# Nanobody variants against a DUF2969 domain-containing protein

Target, a DUF2969 domain-containing protein from Carnobacteriaceae: MSKRNKKSEVMIKETNRNSEDFTELELFVGNEKIGTIQQEKEQAITTINKNGNQAKAKNIDEAINNLIMDYNLHYM

Starting nanobody: QLQLVESGGGLVQAGGSMRLSCAASGSIEDYLMGWHRQAPGKQRELVAAIAGGITFYDDSVKGRFTISRDNTKNTVYLQMNSLKVEDTAVYYCARLSVTDFGYDYWGQGTQVTVSS

A model of the two together, with the target as the first chain:
């Protein structure tokens, strides 16, 4: 059985809900949405995983890592 | 494999300005790109990130630094204004990848030194 050396890459897409006071990004691995990141007016960043569970993150790095880690533990 | 090369660092007096560039060997358009910095004896810290048209900044640089990108040149920029001695660090460009839980591709860094 041969394996191809393949990296999974996170793609990040803006939603149409973005505005001056509200930021929303959706994270994808391939075509699968793995979570959402939201921030209102420079407040703490909120992550929403595939199950709808919310958590706070201090910055965008932490938000992305939390969603990726959650995805790897529950869906891979 | 993506390669990232930072440039534009150097010596600058406090209150001055500097623009860093990060040239990528491939497309950056659909990815989160970030600038991180590491001062001597400190951990590497996120300074700014850009995803699509949305930007994120560490509180210590808000209002002074601006991240931007040019997708046709596969280049990310960091405009640094009102520089402080505390901004002295090696600055690294990075792109997010799932395989390593966060940034997978890093440049070799460019030194920024702010003198008073």
């Amino acid at each position: 059985m041969s394996k191809r050396n393949k990296k999974s890459e996170v793609m990040i897409k803006e939603t149409n809900r973005n505005s001056e006071d509200f930021t929303e990004l959706e994270l994808f691995v391939g075509n699968e949405k793995i979570g959402t990141i939201q921030q209102e007016k420079e407040q703490a960043i909120t992550t929403i995983n595939k199950n709808g569970n919310q958590a706070k993150a201090k910055n965008i790095d932490e938000a992305i890592n939390n969603l990726i880690m959650d995805y790897n533990l529950h869906y891979m | 494999q993506l390669q990232l090369v930072e440039s534009g660092g150097g010596l600058v007096q406090a209150g001055g300005s500097m623009r860093l560039s990060c040239a990528a060997s491939g497309s950056i358009e659909d990815y989160l790109m970030g600038w991180h910095r590491q001062a001597p004896g400190k951990q590497r810290e996120l300074v700014a990130a850009i995803a699509g048209g949305i930007t994120f900044y560490d509180d210590s640089v808000k209002g002074r630094f601006t991240i931007s990108r040019d997708n046709t040149k596969n280049t990310v920029y960091l405009q640094m204004n009102s520089l402080k001695v505390e901004d002295t660090a090696v600055y690294y460009c990075a792109r997010l990848s799932v395989t390593d839980f966060g940034y997978d591709y890093w440049g070799q860094g460019t030194q920024v030194t702010v003198s008073s």

All structures and binding outcomes here were computed by a predictive model, and none was measured. Numbering runs sequentially along each chain, without an antibody scheme.

The site on the target combined an exposed strand edge around V10 and I12, a hydrophobic patch including L25, I45, I60 and I64, and charged residues such as K7, E9, E14 and D61. In the starting model, the binder's CDR1 and CDR3 hydrogen-bonded to the backbone along that edge, while CDR2 covered part of the patch.

## 1. Y103I

Introducing Y103I into CDR3 decreased the binder's predicted affinity relative to the starting design. The tyrosine had rested against target D61 and hydrogen-bonded to it, which an isoleucine side chain cannot do. That loss may explain the result, but the candidate could not be placed reliably on the target.

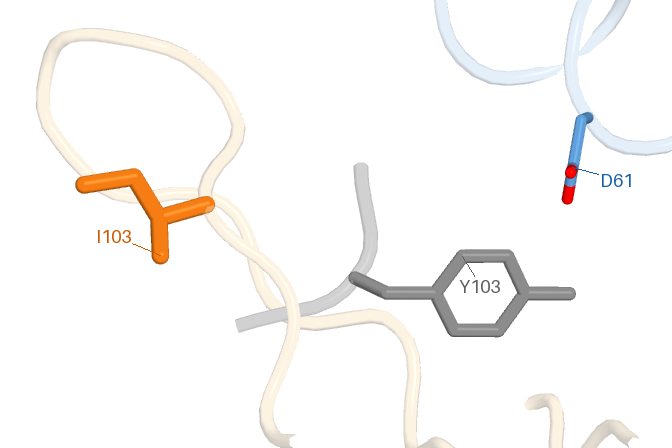
Y103I laid onto the earlier design's pose near target D61, with the old side chain gray, the new one orange and target residues blue. Throughout, dashed lines are the polar contacts of just the one model drawn; the text counts only contacts that most of the models share.

## 2. F56I

With F56I, predicted affinity fell far below that of the starting design. In CDR2, the phenylalanine had lain against target L25, I45 and I60. The candidate had no dependable pose, so it is only an inference that isoleucine covered this patch less well than a broad ring.

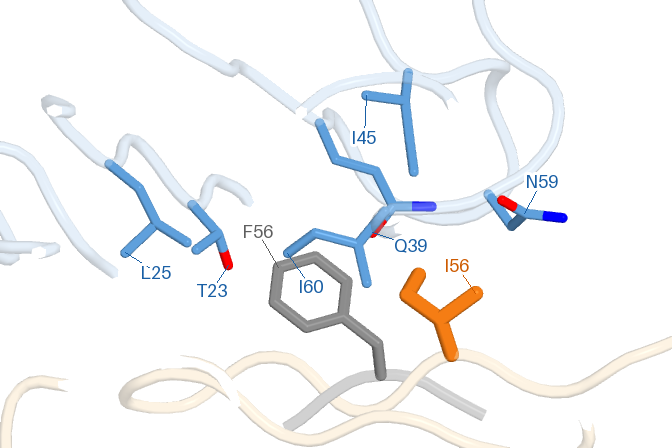
F56I among target L25, I45, I60 and their neighbors.

## 3. G53S

Owing to G53S, the modelled complex strengthened. The CDR2 glycine had hydrogen-bonded to target E14 through its backbone, whereas serine used its hydroxyl, plausibly a better-placed partner for the carboxylate. Elsewhere, binder L96 gained contact with target I12, and binder T99 left target K7. This candidate became the best design so far.

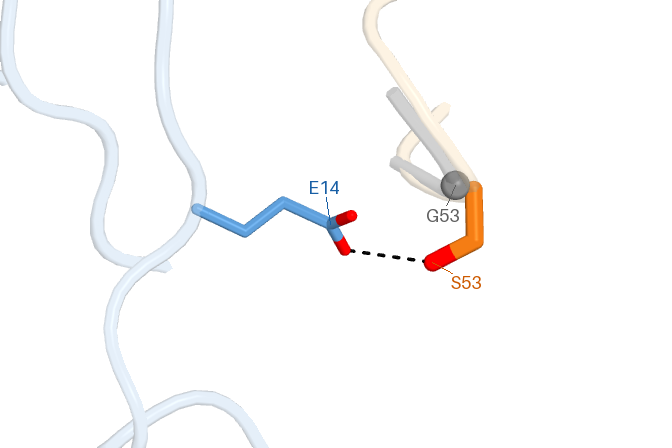
G53S beside target E14.

## 4. L32P

Carrying L32P, the binder was predicted to attach less firmly than the G53S design. Proline kept this CDR1 position's contacts with target I12 and I64, but the pose shifted, perhaps because its ring constrained the backbone. Among the changes, binder H36 lost its hydrogen bond to target D61, binder A51 moved from target I12 to I60, and binder I54 traded target E14 for Q39.

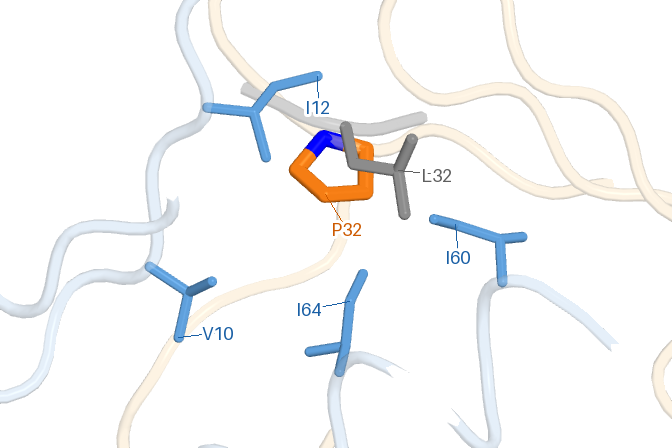
L32P with target V10, I12, I60 and I64.

## 5. D104I

With D104I in place, the binder was expected to bind far more weakly than the best design so far. The CDR3 aspartate had formed a salt bridge with target K7. Removing the lysine's charge partner is a likely cause, although the candidate's placement was too uncertain to show new contacts.

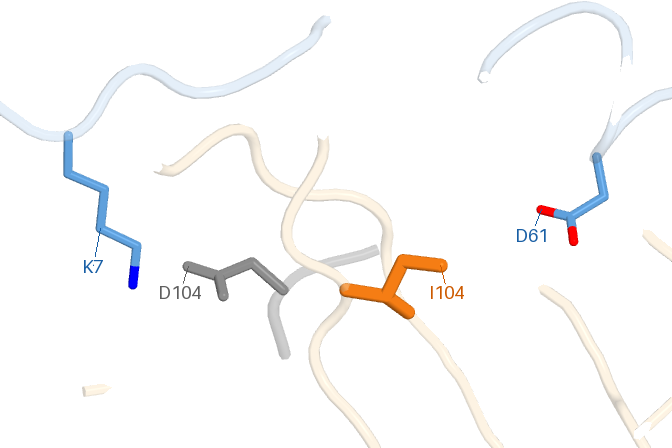
D104I with target K7 and D61.

## 6. I54R

When I54R was assessed, the binder outperformed the best design so far in predicted binding. The CDR2 isoleucine had touched target E14, N18 and L25. Arginine kept those contacts and added a salt bridge with target E14, along with hydrogen bonds to target N18 and T23 and the backbone of S19 and F22. Its long stem and charged tip seemed to suit a spot where the hydrophobic patch meets a polar loop.

Binder Y105 also gained contact with target K7, while binder H36 and L96 lost their links to target D61 and I12, respectively. I54R was carried forward with G53S.

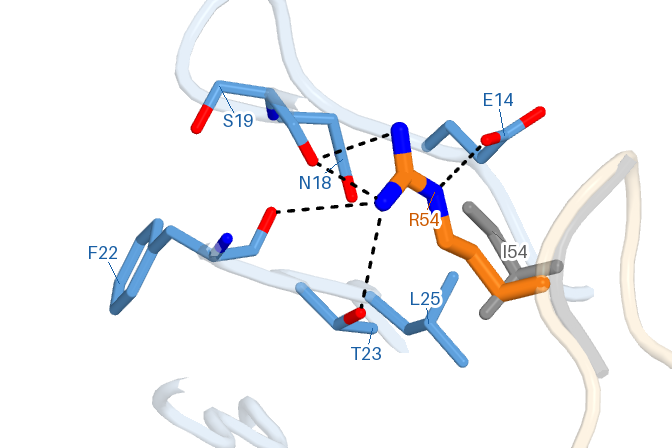
I54R with target E14, N18, S19, F22, T23 and L25.

## 7. R54G

Introducing R54G into the G53S+I54R design sharply decreased its predicted affinity. Glycine only grazed target E14 and T23, giving up the arginine's packing, salt bridge and hydrogen bonds. Farther away, binder K62 lost a salt bridge with target E42, and binder V98 came away from target S8, suggesting that the arginine helped steady the wider interface.

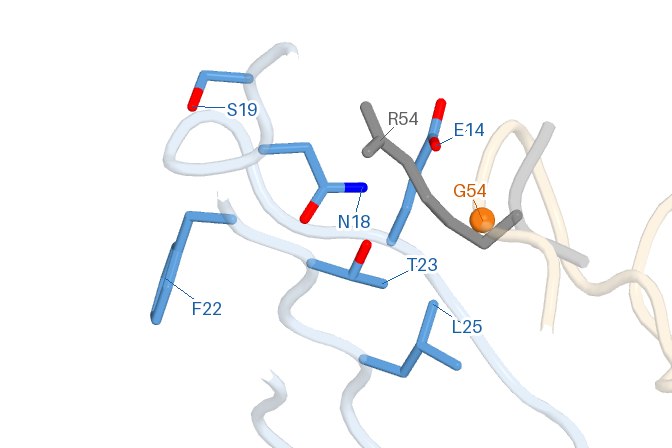
R54G with target E14, N18, T23 and nearby residues.

## 8. L32S

For L32S, computed affinity was greatly diminished versus the best design so far. Leucine had spanned target I12 on the strand and I64 on the helix, but serine reached only I12. A small polar side chain was probably a poor fit between these hydrophobic residues.

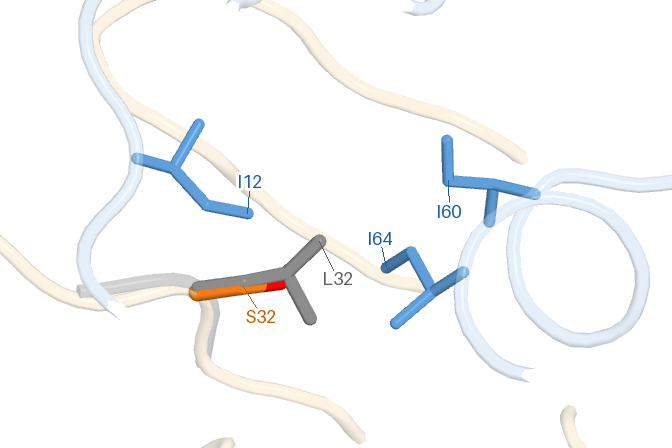
L32S with target I12, I60 and I64.

## 9. F56L

Owing to F56L, the predicted complex weakened severely. The phenylalanine had been seated on target L25 and I60, and no trustworthy pose emerged with leucine. Together with F56I, this suggested that hydrophobicity alone was insufficient and that the ring's size or flatness mattered.

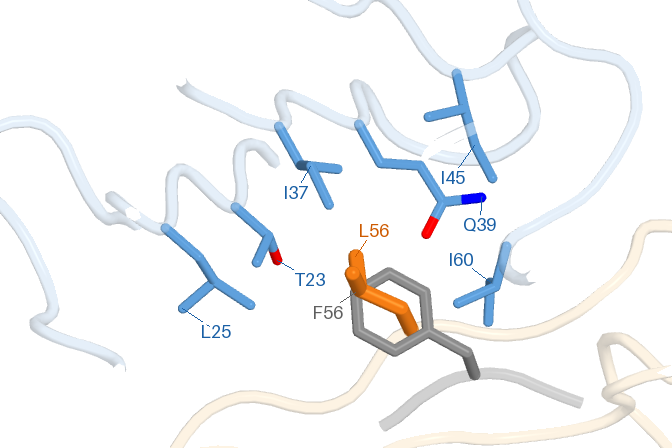
F56L with target L25, I45, I60 and surrounding residues.

## 10. Y105E

Carrying Y105E, the binder was predicted to attach about as firmly as the best design so far. At the end of CDR3, glutamate preserved the tyrosine's contact with target K7 and added a salt bridge to it. The new charge pair brought no clear benefit, and the edit was not kept.

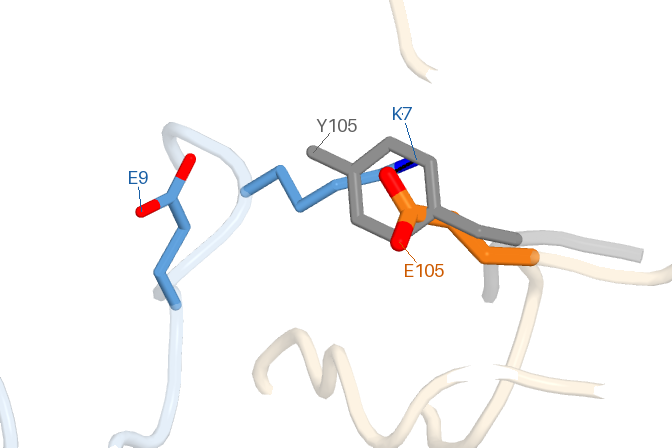
Y105E near target K7 and E9.

## 11. Y105D

With Y105D in place, the binder appeared roughly to match the best design so far in modelled affinity. The shorter aspartate lost touch with target K7 and found no stable partner, while binder R54 lost its hydrogen bond to the backbone of target F22. Binder position 105 therefore seemed to contribute little, and the tyrosine stayed.

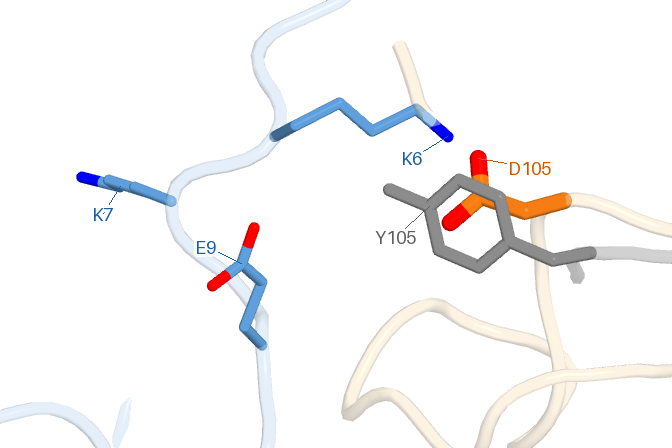
Y105D with target K6, K7 and E9.

## 12. F56Q

On assessment of F56Q, predicted binding fell far short of the best design so far. A polar amide replaced the ring that had covered target L25 and I60, and the binding geometry became uncertain. Like isoleucine and leucine, glutamine lacks the aromatic face that this patch seemed to prefer.

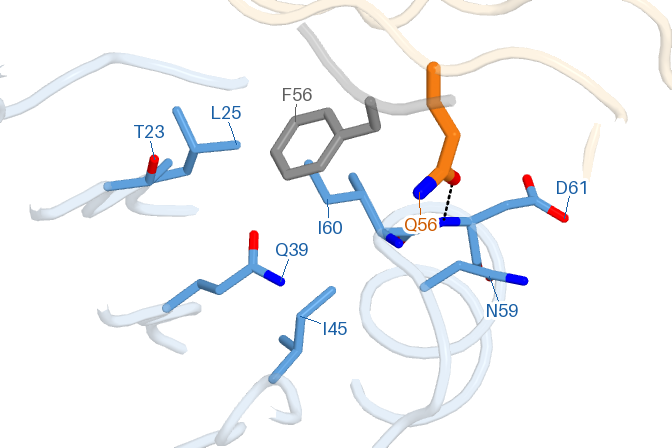
F56Q amid target residues including L25, Q39, I45 and I60.

## 13. V98S

Introducing V98S into CDR3 greatly increased the binder's predicted affinity. Valine had packed against target S8 and V10 and formed a backbone hydrogen bond with S8. Serine only brushed target S8, V10 and I68, but its neighbors now paired backbone to backbone with the target: binder S97 with target V10, and binder T99 with target S8. Binder Y31 also gained contact with target V10, while binder Y105 left target K7.

Removing the branched valine may have let CDR3 settle along the strand edge, trading one residue's contacts for better backbone pairing. G53S+I54R+V98S became the best design so far.

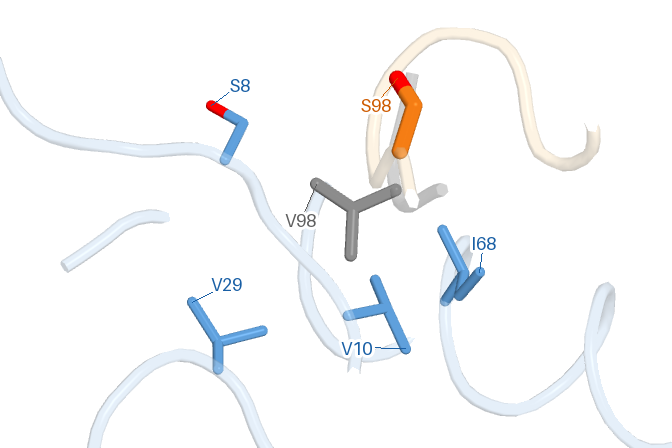
V98S with target S8, V10, V29 and I68.

## 14. R54Y

After R54Y, predicted affinity was diminished versus G53S+I54R+V98S. Tyrosine lay against target T23, L25 and I60 but made none of the arginine's hydrogen bonds to target N18, S19, F22 and T23. Among other changes, binder F56 exchanged target L25 for N59, and binder K62 lost its salt bridge with target E42. Packing apparently could not replace the polar network.

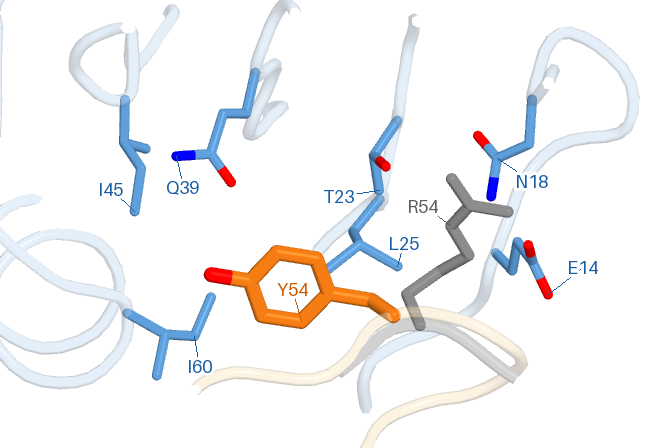
R54Y with target residues including E14, N18, T23, L25 and I60.

## 15. D30A

With D30A, the modelled complex stayed about as strong as before. Alanine kept this CDR1 position's backbone hydrogen bond with target I12 and its contact with target M11. Contact with target K13 was lost, as was that between binder Y31 and target V10. The backbone seemed to matter more here than the acidic side chain, and the edit was not carried forward.

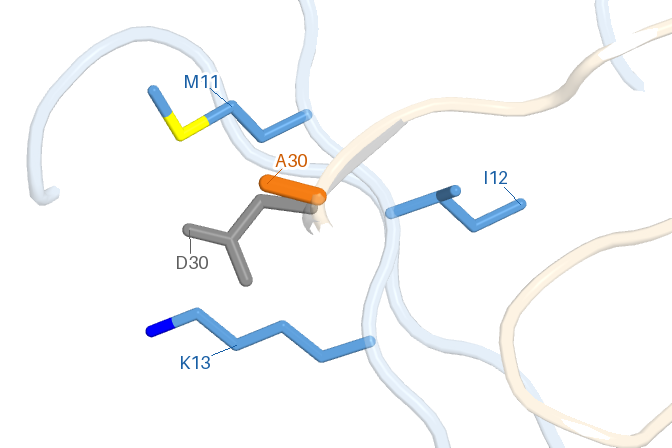
D30A beside target M11, I12 and K13.

## 16. S97V

Carrying S97V, the binder was expected to attach far less firmly than the best design so far. The serine's backbone hydrogen bond with target V10 disappeared, and valine merely skimmed target S8, E9 and V10. Binder Y31 and T99 also lost their packing against target V10, suggesting that a branched side chain disturbed the close fit along the strand.

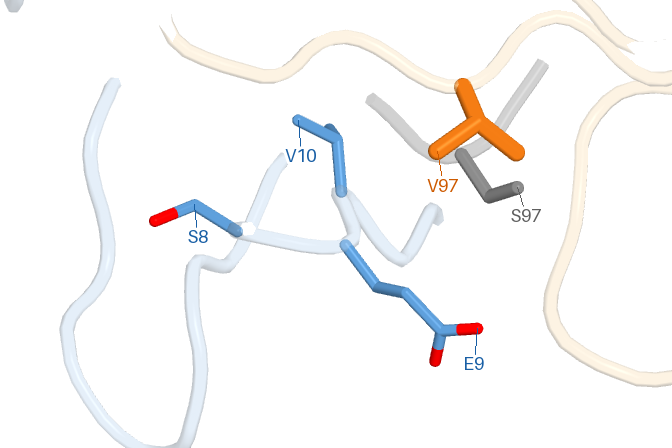
S97V alongside target S8, E9 and V10.

## 17. S97I

With S97I in place, the binder was predicted to underperform the best design so far by a wide margin. Isoleucine kept the backbone hydrogen bond with target V10 and packed against it, so losing that bond cannot explain both results at this position. Binder D100 and F101 gained contacts with target K7 and M69, respectively, while binder Y103 stopped packing against target D61. As with valine, binder Y31 and T99 lost contact with target V10, making crowding a plausible shared cause.

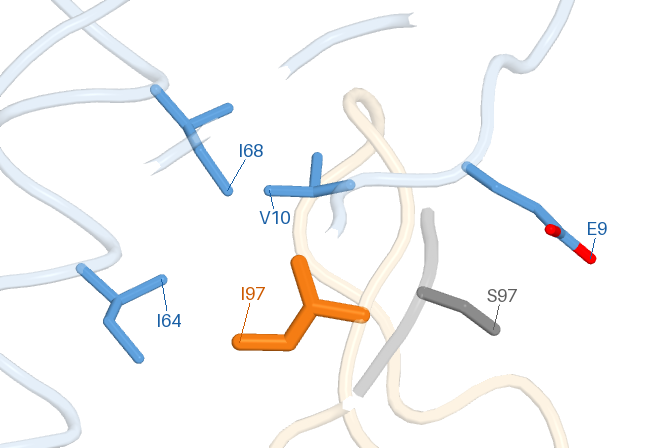
S97I with target E9, V10, I64 and I68.

## 18. L96A

When L96A was assessed, the binder underperformed the best design so far in computed affinity. The CDR3 leucine had leaned on target I64, whereas alanine scarcely reached target V10 or I64. Binder T99 also lost contact with target V10. New links from binder H36 to target D61 and from binder L46 to target N59 apparently did not make up for the missing hydrophobic bulk.

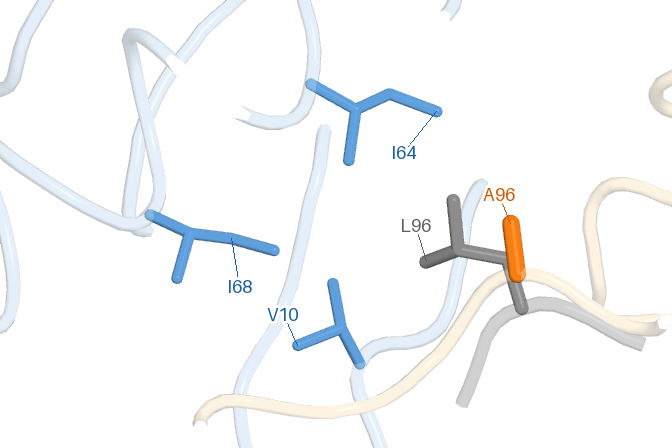
L96A with target V10, I64 and I68.

## The final design and the target's preferences

The best design overall was G53S+I54R+V98S, with a confidently modelled interface and far better predicted binding than the start.

Final sequence: QLQLVESGGGLVQAGGSMRLSCAASGSIEDYLMGWHRQAPGKQRELVAAIAGSRTFYDDSVKGRFTISRDNTKNTVYLQMNSLKVEDTAVYYCARLSSTDFGYDYWGQGTQVTVSS

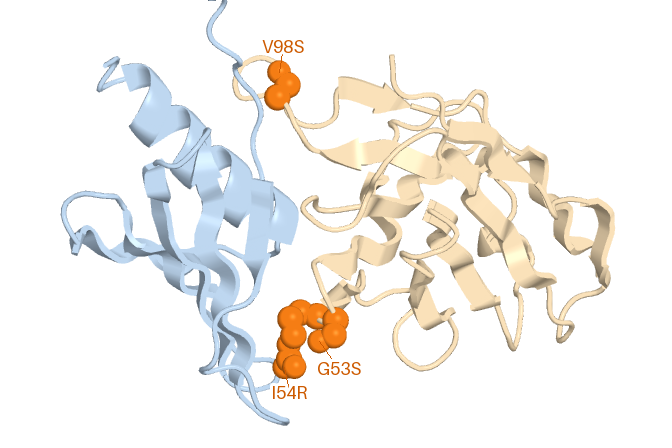
The whole final complex, with the target pale blue, the binder pale orange and the side chains changed by G53S+I54R+V98S as orange spheres.

Along the target's strand edge, the predictions favored backbone pairing from binder positions 30, 97 and 99 to target I12, V10 and S8, respectively. They preferred small serines at binder positions 97 and 98 to the branched hydrophobic residues tried there. The hydrophobic patch called for bulk instead: an aromatic binder F56 over target L25, I45 and I60, and binder L32 and L96 against target I64.

At the polar margins, the predictions favored binder S53 bonding to target E14, binder R54 reaching the target loop around N18, and binder Y103 bonding to target D61. They also favored keeping the acidic binder D104, although its salt bridge with target K7 was absent from the final model. Binder positions 30 and 105 tolerated the replacements tried. The binder changes to avoid, by these predictions, were removing the ring at 56, placing proline or serine at 32, shortening 96, adding branched bulk at 97, and giving up the polar groups of R54, Y103 or D104.